Tuning an antibody interface against MIX23

The target is protein MIX23 from Pterygota: MAALCLDFLGFQEALKKMRDVDDKIIYALNALPTESFKGQVNSESTCRDLYAKLQESHLARQESIRSCITISASNLKKLREKRETQPDDVDTDNQFRAEQRKLRVLQAELNVEDIIKDRSYKTFNERCRSYFHAGQ

The starting binder is an antibody Fv, made of heavy-chain and light-chain variable domains: VH: QITLKESGPTLVKPTQTLTLTCTFSGFSLSIDIYGPSWIRQPPGKALEWLALISLSGIQYNNPSLKSRLTVTKDTSKNQVVLTMTNMDPVDTATYYCARVFPFGQFDYWGQGTLVTVSS VL: DIQMTQSPSSLSTSVGDRVTITCRASQGIDKFLAWYQQKPGKAPKLLIYEASRLQSGVASRFSGSGSGTDFTFTISSLQPEDVATYFCQQADDTAFTFGQGTKLEIK

A model of the two together, with the target as the first chain:
């Protein structure tokens, strides 16, 4: 059984905290100067840096959630096999159902990431379109 | 930039307790879903995983060493501390701290510190 | 504990050659396997995780494959800077274990 997603409460708490970091990035984007000549040079560099941080933050959360989904699916496969050979084992059945609930939550968290990504990148593009285009 | 740095004694006498500190820079342990971990490598030998501590404080120890290992985390100092009791010359190794990702891979490593156990 | 057996233990080959290293687990570990490169006096560097996924910033000449018990690490065209020791590591169980390593040298 793969180790790190065993601390599921810790994982969920960490996701909340990491998503708050995205809010801080968005706040920094909204503080960019809009009309200063000197600010335009600094704004391009700042937009490049903040875009990179936003990408890194989203990819890290997405990879972590996907990893836990994969681990949970592997655990369910093992538990399903054990249920078939030991159908009267209450402990195995309880573990199977608990893992099913965990997988459903993880899948929902992945959907939430897509929503957050779309909202964050929309705000980024609105504030930085004059200075920097994603993918340049 | 994420960096990890081990600190502590480089020479320990047999039976003494080793205390090593890992300091994270460029990322916060209070929001890191990747647990800090300790790994050692005796000279010329394979890596051996020692322990990790999760965000919520759950300790996972190498079963062969679990009675000797304690790991604590101080998120306010961005540090993790390994304590290893009853040191023996066979424990001579380079000790690394590393960041473990949810699949159990170690994506960032400290430089390591060589700890020699001899009288 | 899950035992990881690497082969070969050492390998000497030429620049441009294809390099293949294998790793076998004592029990099924699904795809929960990572590969590391370690140069003398340095910490290991993660190359591959989840058996086949390339870590960010790692050259595309490195690849991995396999699932279950048998895993393969490949360097498609050996470069001079690839001289190192390579390790596999299983992450299916909380008692993470590493292979003994494969020392790669250039002729």

The site is mostly helical and joins two stretches of the target, roughly Met1 to Val21 and Ala60 to Lys78. The heavy chain covers nonpolar target residues such as Leu4, Phe11 and Met18 and hydrogen bonds to Asp7. The light chain meets the target's N-terminus and the helix bearing Ile71, Ser74 and Lys78. Numbering is sequential along each chain. All structures and binding effects here are predicted by computer, and none is measured in a laboratory.

The first mutant carries heavy-chain p.Asp32Ser, and predicted binding is improved over the start. In CDR-H1, the aspartate has no stable target partner, while the serine just grazes target Met18. Neighboring heavy-chain Ile31 gains packing on target Val21, although hydrogen bonds to target Asp7 and Glu63 and a contact with Leu4 are lost elsewhere. Removing a charge beside a nonpolar patch may help the loop settle. This mutant becomes the running best.

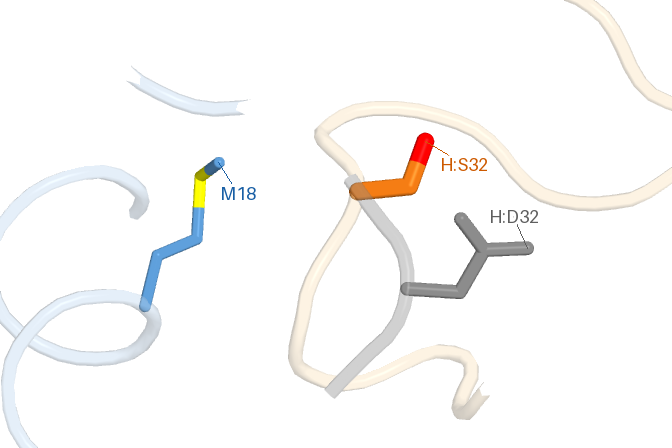
Heavy-chain p.Asp32Ser beside target Met18, with the old side chain in gray, the new one in orange and target residues in blue. Only one of the repeated predictions is pictured each time, with dashes for its possible hydrogen bonds; the text follows the consensus of the predictions, so the two can differ.

With heavy-chain p.Ser54Met, predicted binding is reduced. This CDR-H2 serine only brushes target Leu4, whereas methionine rests against both Ala3 and Leu4. The extra contact brings no benefit, perhaps because the position has little room for a long side chain, so serine stays.

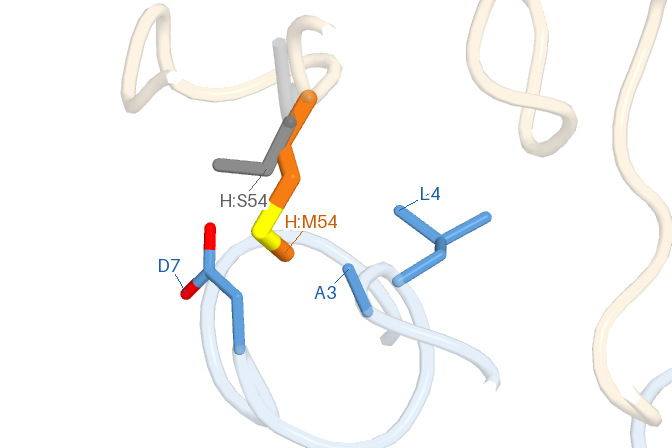
Heavy-chain p.Ser54Met with target Ala3, Leu4 and Asp7.

Pairing heavy-chain p.Tyr34Ile with heavy-chain p.Pro102Val greatly reduces predicted binding. In the running best, Tyr34 of CDR-H1 lies against target Met1 and Leu4, while Pro102 of CDR-H3 meets target Glu63 and Ser64 and makes a backbone hydrogen bond to Ser67. The mutant cannot be placed reliably on the target, so its contacts are unknown. Losing proline's rigid ring could loosen the loop, but either mutation may be responsible, and both are dropped.

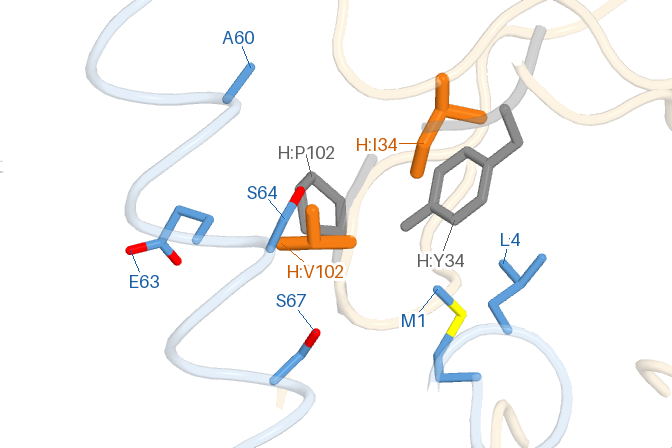
Heavy-chain p.Tyr34Ile and p.Pro102Val with target Met1, Leu4, Glu63, Ser64 and Ser67.

Heavy-chain p.Arg99Lys reduces predicted binding. The CDR-H3 arginine forms a salt bridge with target Glu56, but lysine finds no lasting partner, and contacts around the target's N-terminus rearrange. The charge is the same, so arginine's longer reach and broader hydrogen-bonding tip may be what matters. Arginine is retained.

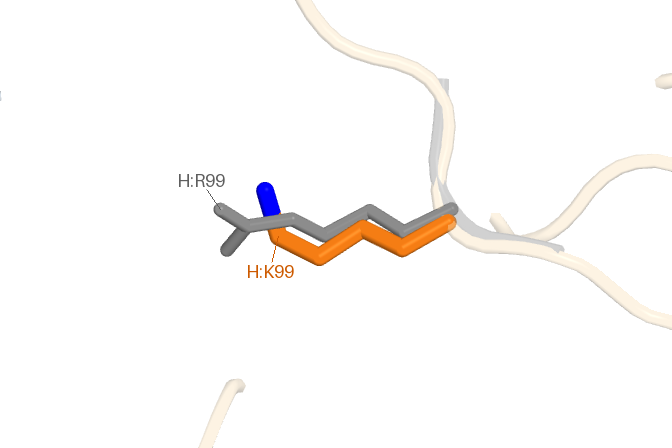
A close-up of heavy-chain p.Arg99Lys.

For heavy-chain p.Ile33Val, predicted binding is sharply reduced. The CDR-H1 isoleucine nestles against target Phe11 and Met18, and the valine mutant yields no dependable model of the complex. Valine is only one carbon smaller, which suggests that this hydrophobic patch needs a side chain long enough to fill it. The running best stands.

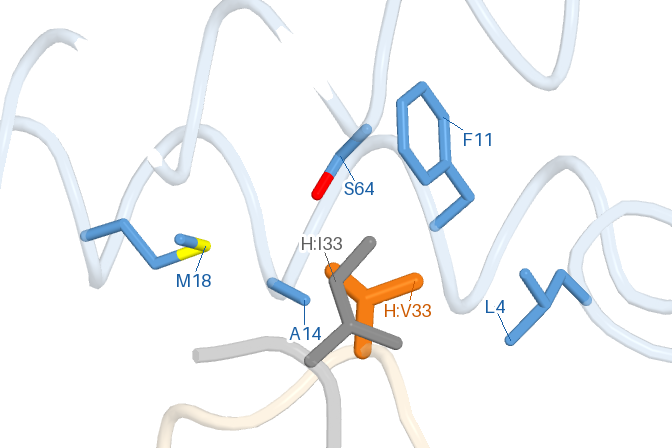
Heavy-chain p.Ile33Val among target Leu4, Phe11, Ala14, Met18 and Ser64.

Light-chain p.Phe32Trp leaves predicted binding greatly reduced. The phenylalanine, in CDR-L1, contacts target Met1, Thr70 and Ile71. With tryptophan, the antibody's placement becomes uncertain. The larger double ring may not fit between the target's N-terminus and the helix, and phenylalanine stays.

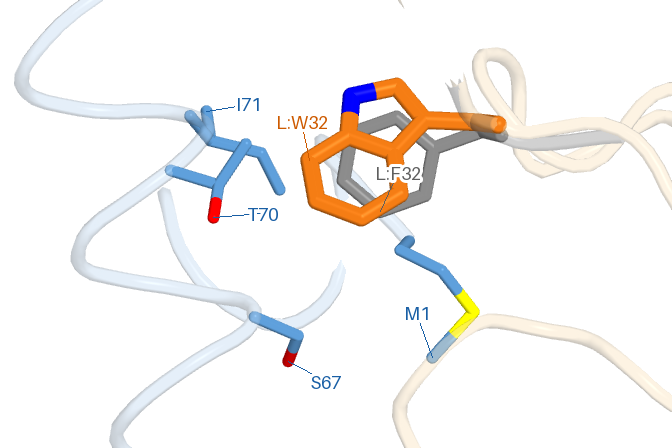
Light-chain p.Phe32Trp with target Met1, Ser67, Thr70 and Ile71.

The next mutant combines heavy-chain p.Ile33Leu with light-chain p.Phe96Leu, and predicted binding is improved. Heavy-chain Leu33 keeps isoleucine's contacts with target Phe11 and Met18 and adds Ala14, Leu15, Arg61 and Ser64, spanning both stretches of the site. Light-chain residue 96, in CDR-L3, sits against target Met1 before and after. Elsewhere, heavy-chain Ile31 picks up target Lys17 and Met18, while light-chain Arg53 loses its salt bridge to target Glu63.

Leucine branches farther from the backbone than isoleucine, which may put its bulk deeper between the helices. That is a plausible source of the gain, though neither mutation is tested alone. Both enter the running best.

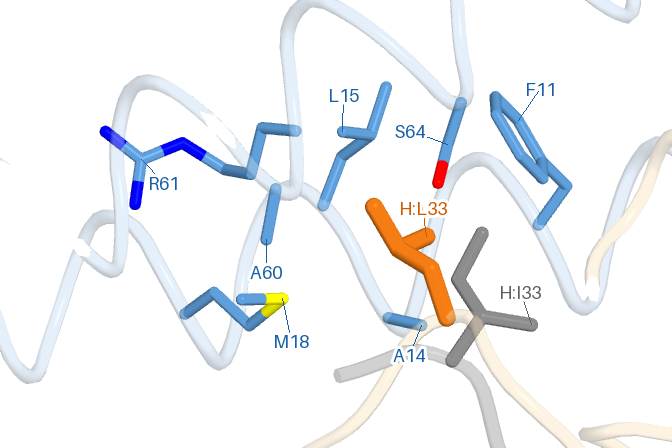
Heavy-chain p.Ile33Leu among target Phe11, Ala14, Leu15, Met18, Arg61 and Ser64.

When heavy-chain p.Tyr34Arg and p.Phe101Gly come together, predicted binding is essentially unchanged. Tyr34 now only skims target Leu4, Ala60 and Ser64, whereas arginine makes a salt bridge to Glu63 and a hydrogen bond to Ser64. In CDR-H3, glycine gives up phenylalanine's packing on target Glu63 and has just a faint contact with Leu4. The polar gains may offset the lost packing. Neither mutation is carried forward.

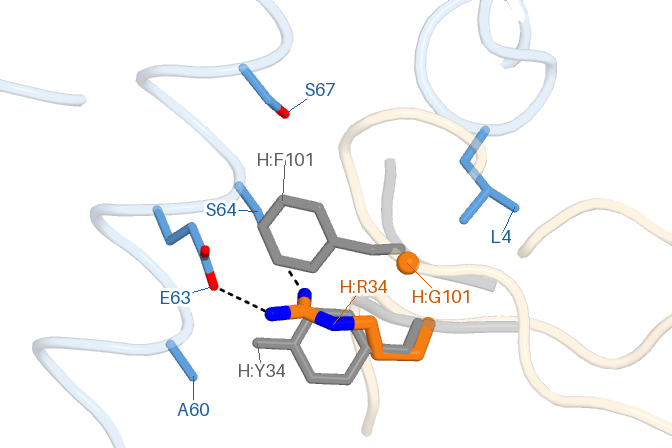
Heavy-chain p.Tyr34Arg and p.Phe101Gly with target Leu4, Ala60, Glu63 and Ser64.

Heavy-chain p.Val100Phe strongly reduces predicted binding. The CDR-H3 valine lightly touches target Leu4, and phenylalanine presses on both Ala3 and Leu4. Some contacts appear elsewhere, but heavy-chain Ile31, Leu33 and Leu52 lose target Met18, Ser64 and Ala3, respectively. The ring may wedge the neighboring loops out of position, and it is not kept.

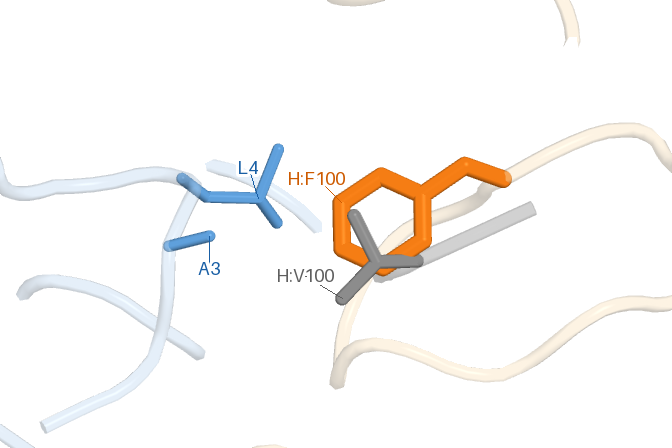
Heavy-chain p.Val100Phe beside target Ala3 and Leu4.

With heavy-chain p.Gly35Gln and p.Ser54Tyr, predicted binding is greatly reduced. Position 35 in CDR-H1 makes only glancing contact with target Leu4 either way. Ser54 hydrogen bonds to target Asp7 in the running best. Tyrosine still lies against Asp7, but it bonds instead to the backbone of target Ala3 and Leu4 and covers those residues, while heavy-chain Leu52 and Leu55 lose their packing there. Crowding at position 54 would fit the methionine result, although replacing glycine could also strain CDR-H1. The pair is discarded.

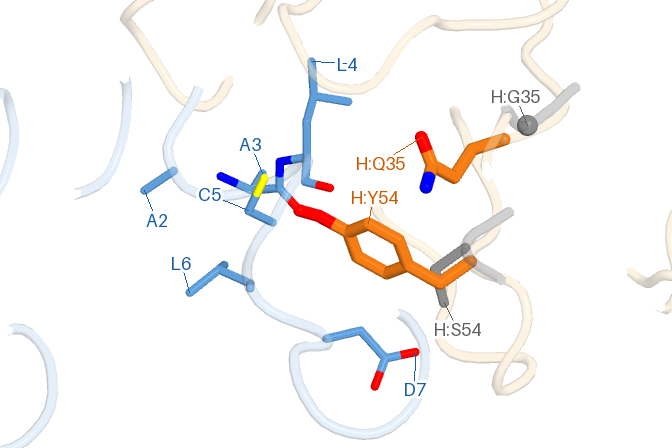
Heavy-chain p.Gly35Gln and p.Ser54Tyr with target residues Ala2 through Asp7.

After heavy-chain p.Val100Thr, predicted binding is about the same. Threonine sits more fully against target Leu4 than valine does, and nothing else shifts. The two have similar branched shapes, so, set beside the phenylalanine result, size seems to matter more here than polarity. The running best keeps valine.

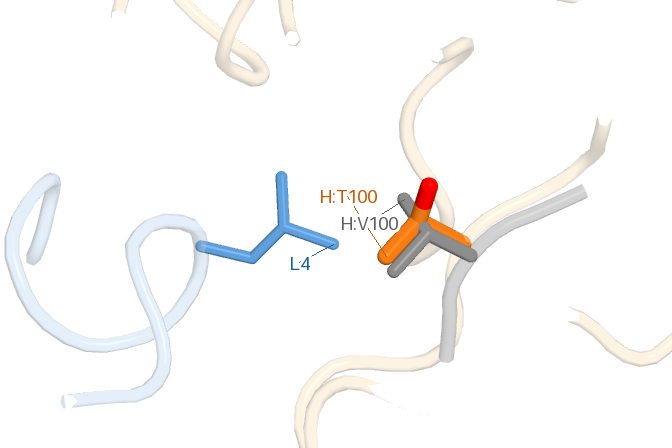
Heavy-chain p.Val100Thr beside target Leu4.

Combining heavy-chain p.Phe101Leu with light-chain p.Ala91Ser improves predicted binding. The leucine trades phenylalanine's packing on target Glu63 for a light touch on Leu4. In CDR-L3, alanine rests on target Met1, while serine only brushes Met1 and Ala2. Both positions make lighter contact, so the contacts do not explain the gain, and neither mutation can be singled out. This mutant becomes the running best.

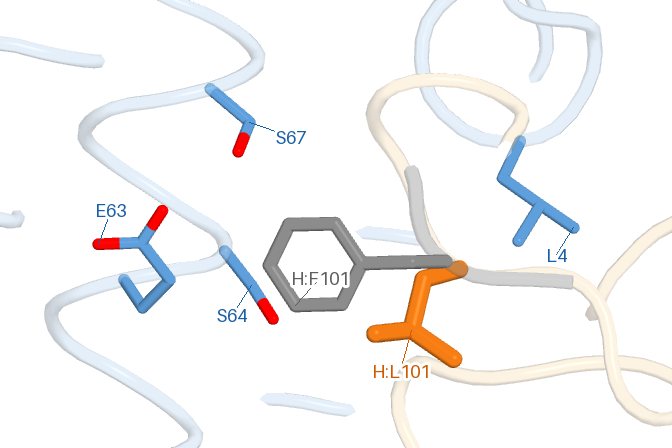
Heavy-chain p.Phe101Leu with target Leu4, Glu63, Ser64 and Ser67.

Heavy-chain p.Leu33Asp arrives with heavy-chain p.Ser56Tyr, and predicted binding is sharply reduced. Leu33 fills the patch around target Phe11, Leu15 and Met18, while Ser56 in CDR-H2 hydrogen bonds to target Asp7 through both backbone and side chain. No trustworthy bound arrangement emerges for the mutant. Burying a charge among nonpolar residues is probably costly, and tyrosine may disrupt the bonds to Asp7, but the effects cannot be separated. Both mutations are left behind.

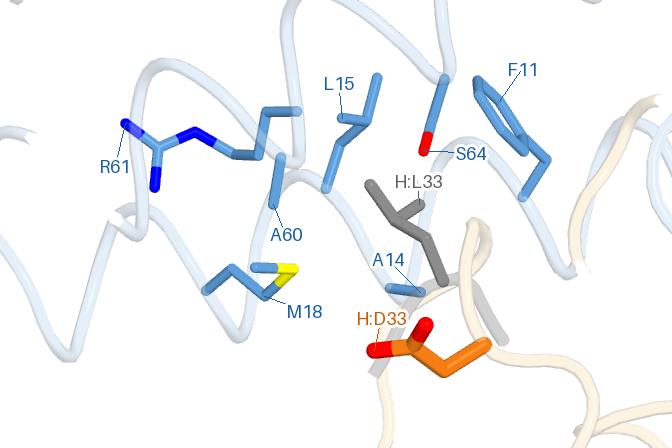
Heavy-chain p.Leu33Asp among target Phe11, Ala14, Leu15, Met18, Arg61 and Ser64.

On its own, heavy-chain p.Tyr34Leu greatly reduces predicted binding. Leucine settles against target Leu4, where tyrosine only skims Leu4, Ala60 and Ser64. Despite some gains elsewhere, heavy-chain Ile31 loses target Val21, and heavy-chain Leu33 loses target Ala14 and Leu15. Tyrosine may help hold CDR-H1 in place, a role that arginine, also long and polar at its tip, might share. Tyrosine stays.

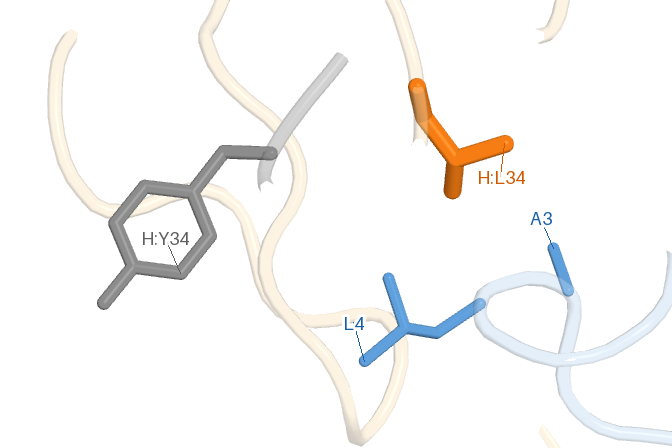
Heavy-chain p.Tyr34Leu beside target Ala3 and Leu4.

With heavy-chain p.Ile31Thr and light-chain p.Ser91Ala, predicted binding is strongly reduced. Ile31 lies across target Lys17, Met18 and Val21, whereas threonine scarcely reaches the latter two, and heavy-chain Leu33 loses target Leu15 and Arg61. The light-chain return to alanine leaves the faint contacts with target Met1 and Ala2 as they are. The contacts point toward the smaller, more polar threonine, though the reversion may contribute. Neither is adopted.

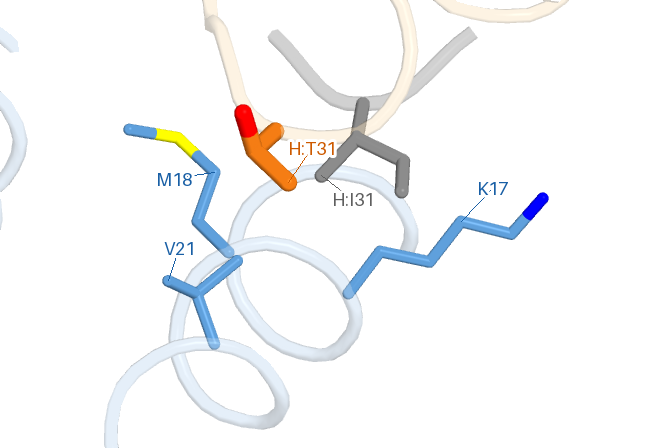
Heavy-chain p.Ile31Thr with target Lys17, Met18 and Val21.

The best design overall carries heavy-chain p.Asp32Ser, p.Ile33Leu and p.Phe101Leu with light-chain p.Ala91Ser and p.Phe96Leu. Its predicted binding is greatly improved over the start, and its interface is modelled with confidence.

Its sequence is: VH: QITLKESGPTLVKPTQTLTLTCTFSGFSLSISLYGPSWIRQPPGKALEWLALISLSGIQYNNPSLKSRLTVTKDTSKNQVVLTMTNMDPVDTATYYCARVLPFGQFDYWGQGTLVTVSS VL: DIQMTQSPSSLSTSVGDRVTITCRASQGIDKFLAWYQQKPGKAPKLLIYEASRLQSGVASRFSGSGSGTDFTFTISSLQPEDVATYFCQQSDDTALTFGQGTKLEIK

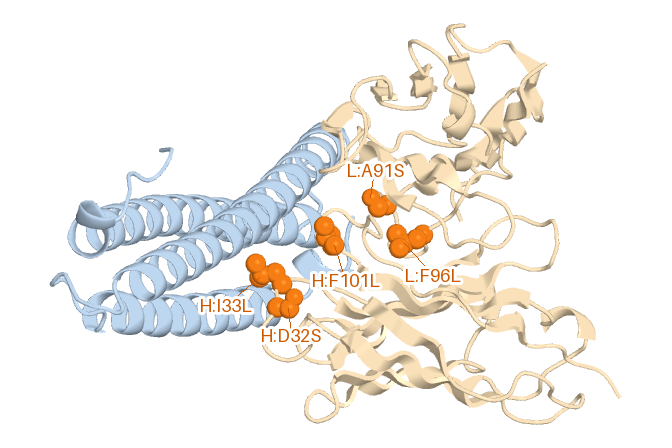
The whole final complex, with the target in pale blue, the binder in pale orange and side chains that differ from the start as orange spheres.

Against this target, the predictions favor substantial aliphatic side chains in CDR-H1, with heavy-chain Ile31 across target Lys17, Met18 and Val21, and heavy-chain Leu33 reaching from target Phe11 to Arg61. They prefer serine to aspartate between these two, and they support keeping heavy-chain Tyr34 and Arg99. Small hydrogen-bond donors, heavy-chain Ser54 and Ser56, suit target Asp7. Heavy-chain Pro102 and Phe103 and light-chain Phe32 cover the target helix from Ser64 to Ser74, while light-chain Asp92 holds target Met1 and Lys78. Heavy-chain Leu101 and light-chain Ser91 are favored as a pair.

The predictions disfavor bulk at heavy-chain positions 54 and 100, a larger ring at light-chain 32, leucine at heavy-chain 34 and a shorter side chain at heavy-chain 33. Paired mutations also caution against charge at heavy-chain 33 and a small polar residue at heavy-chain 31. Extra packing on target Ala3 and Leu4 appears to be a poor trade when it loosens CDR-H1's hold on the helices.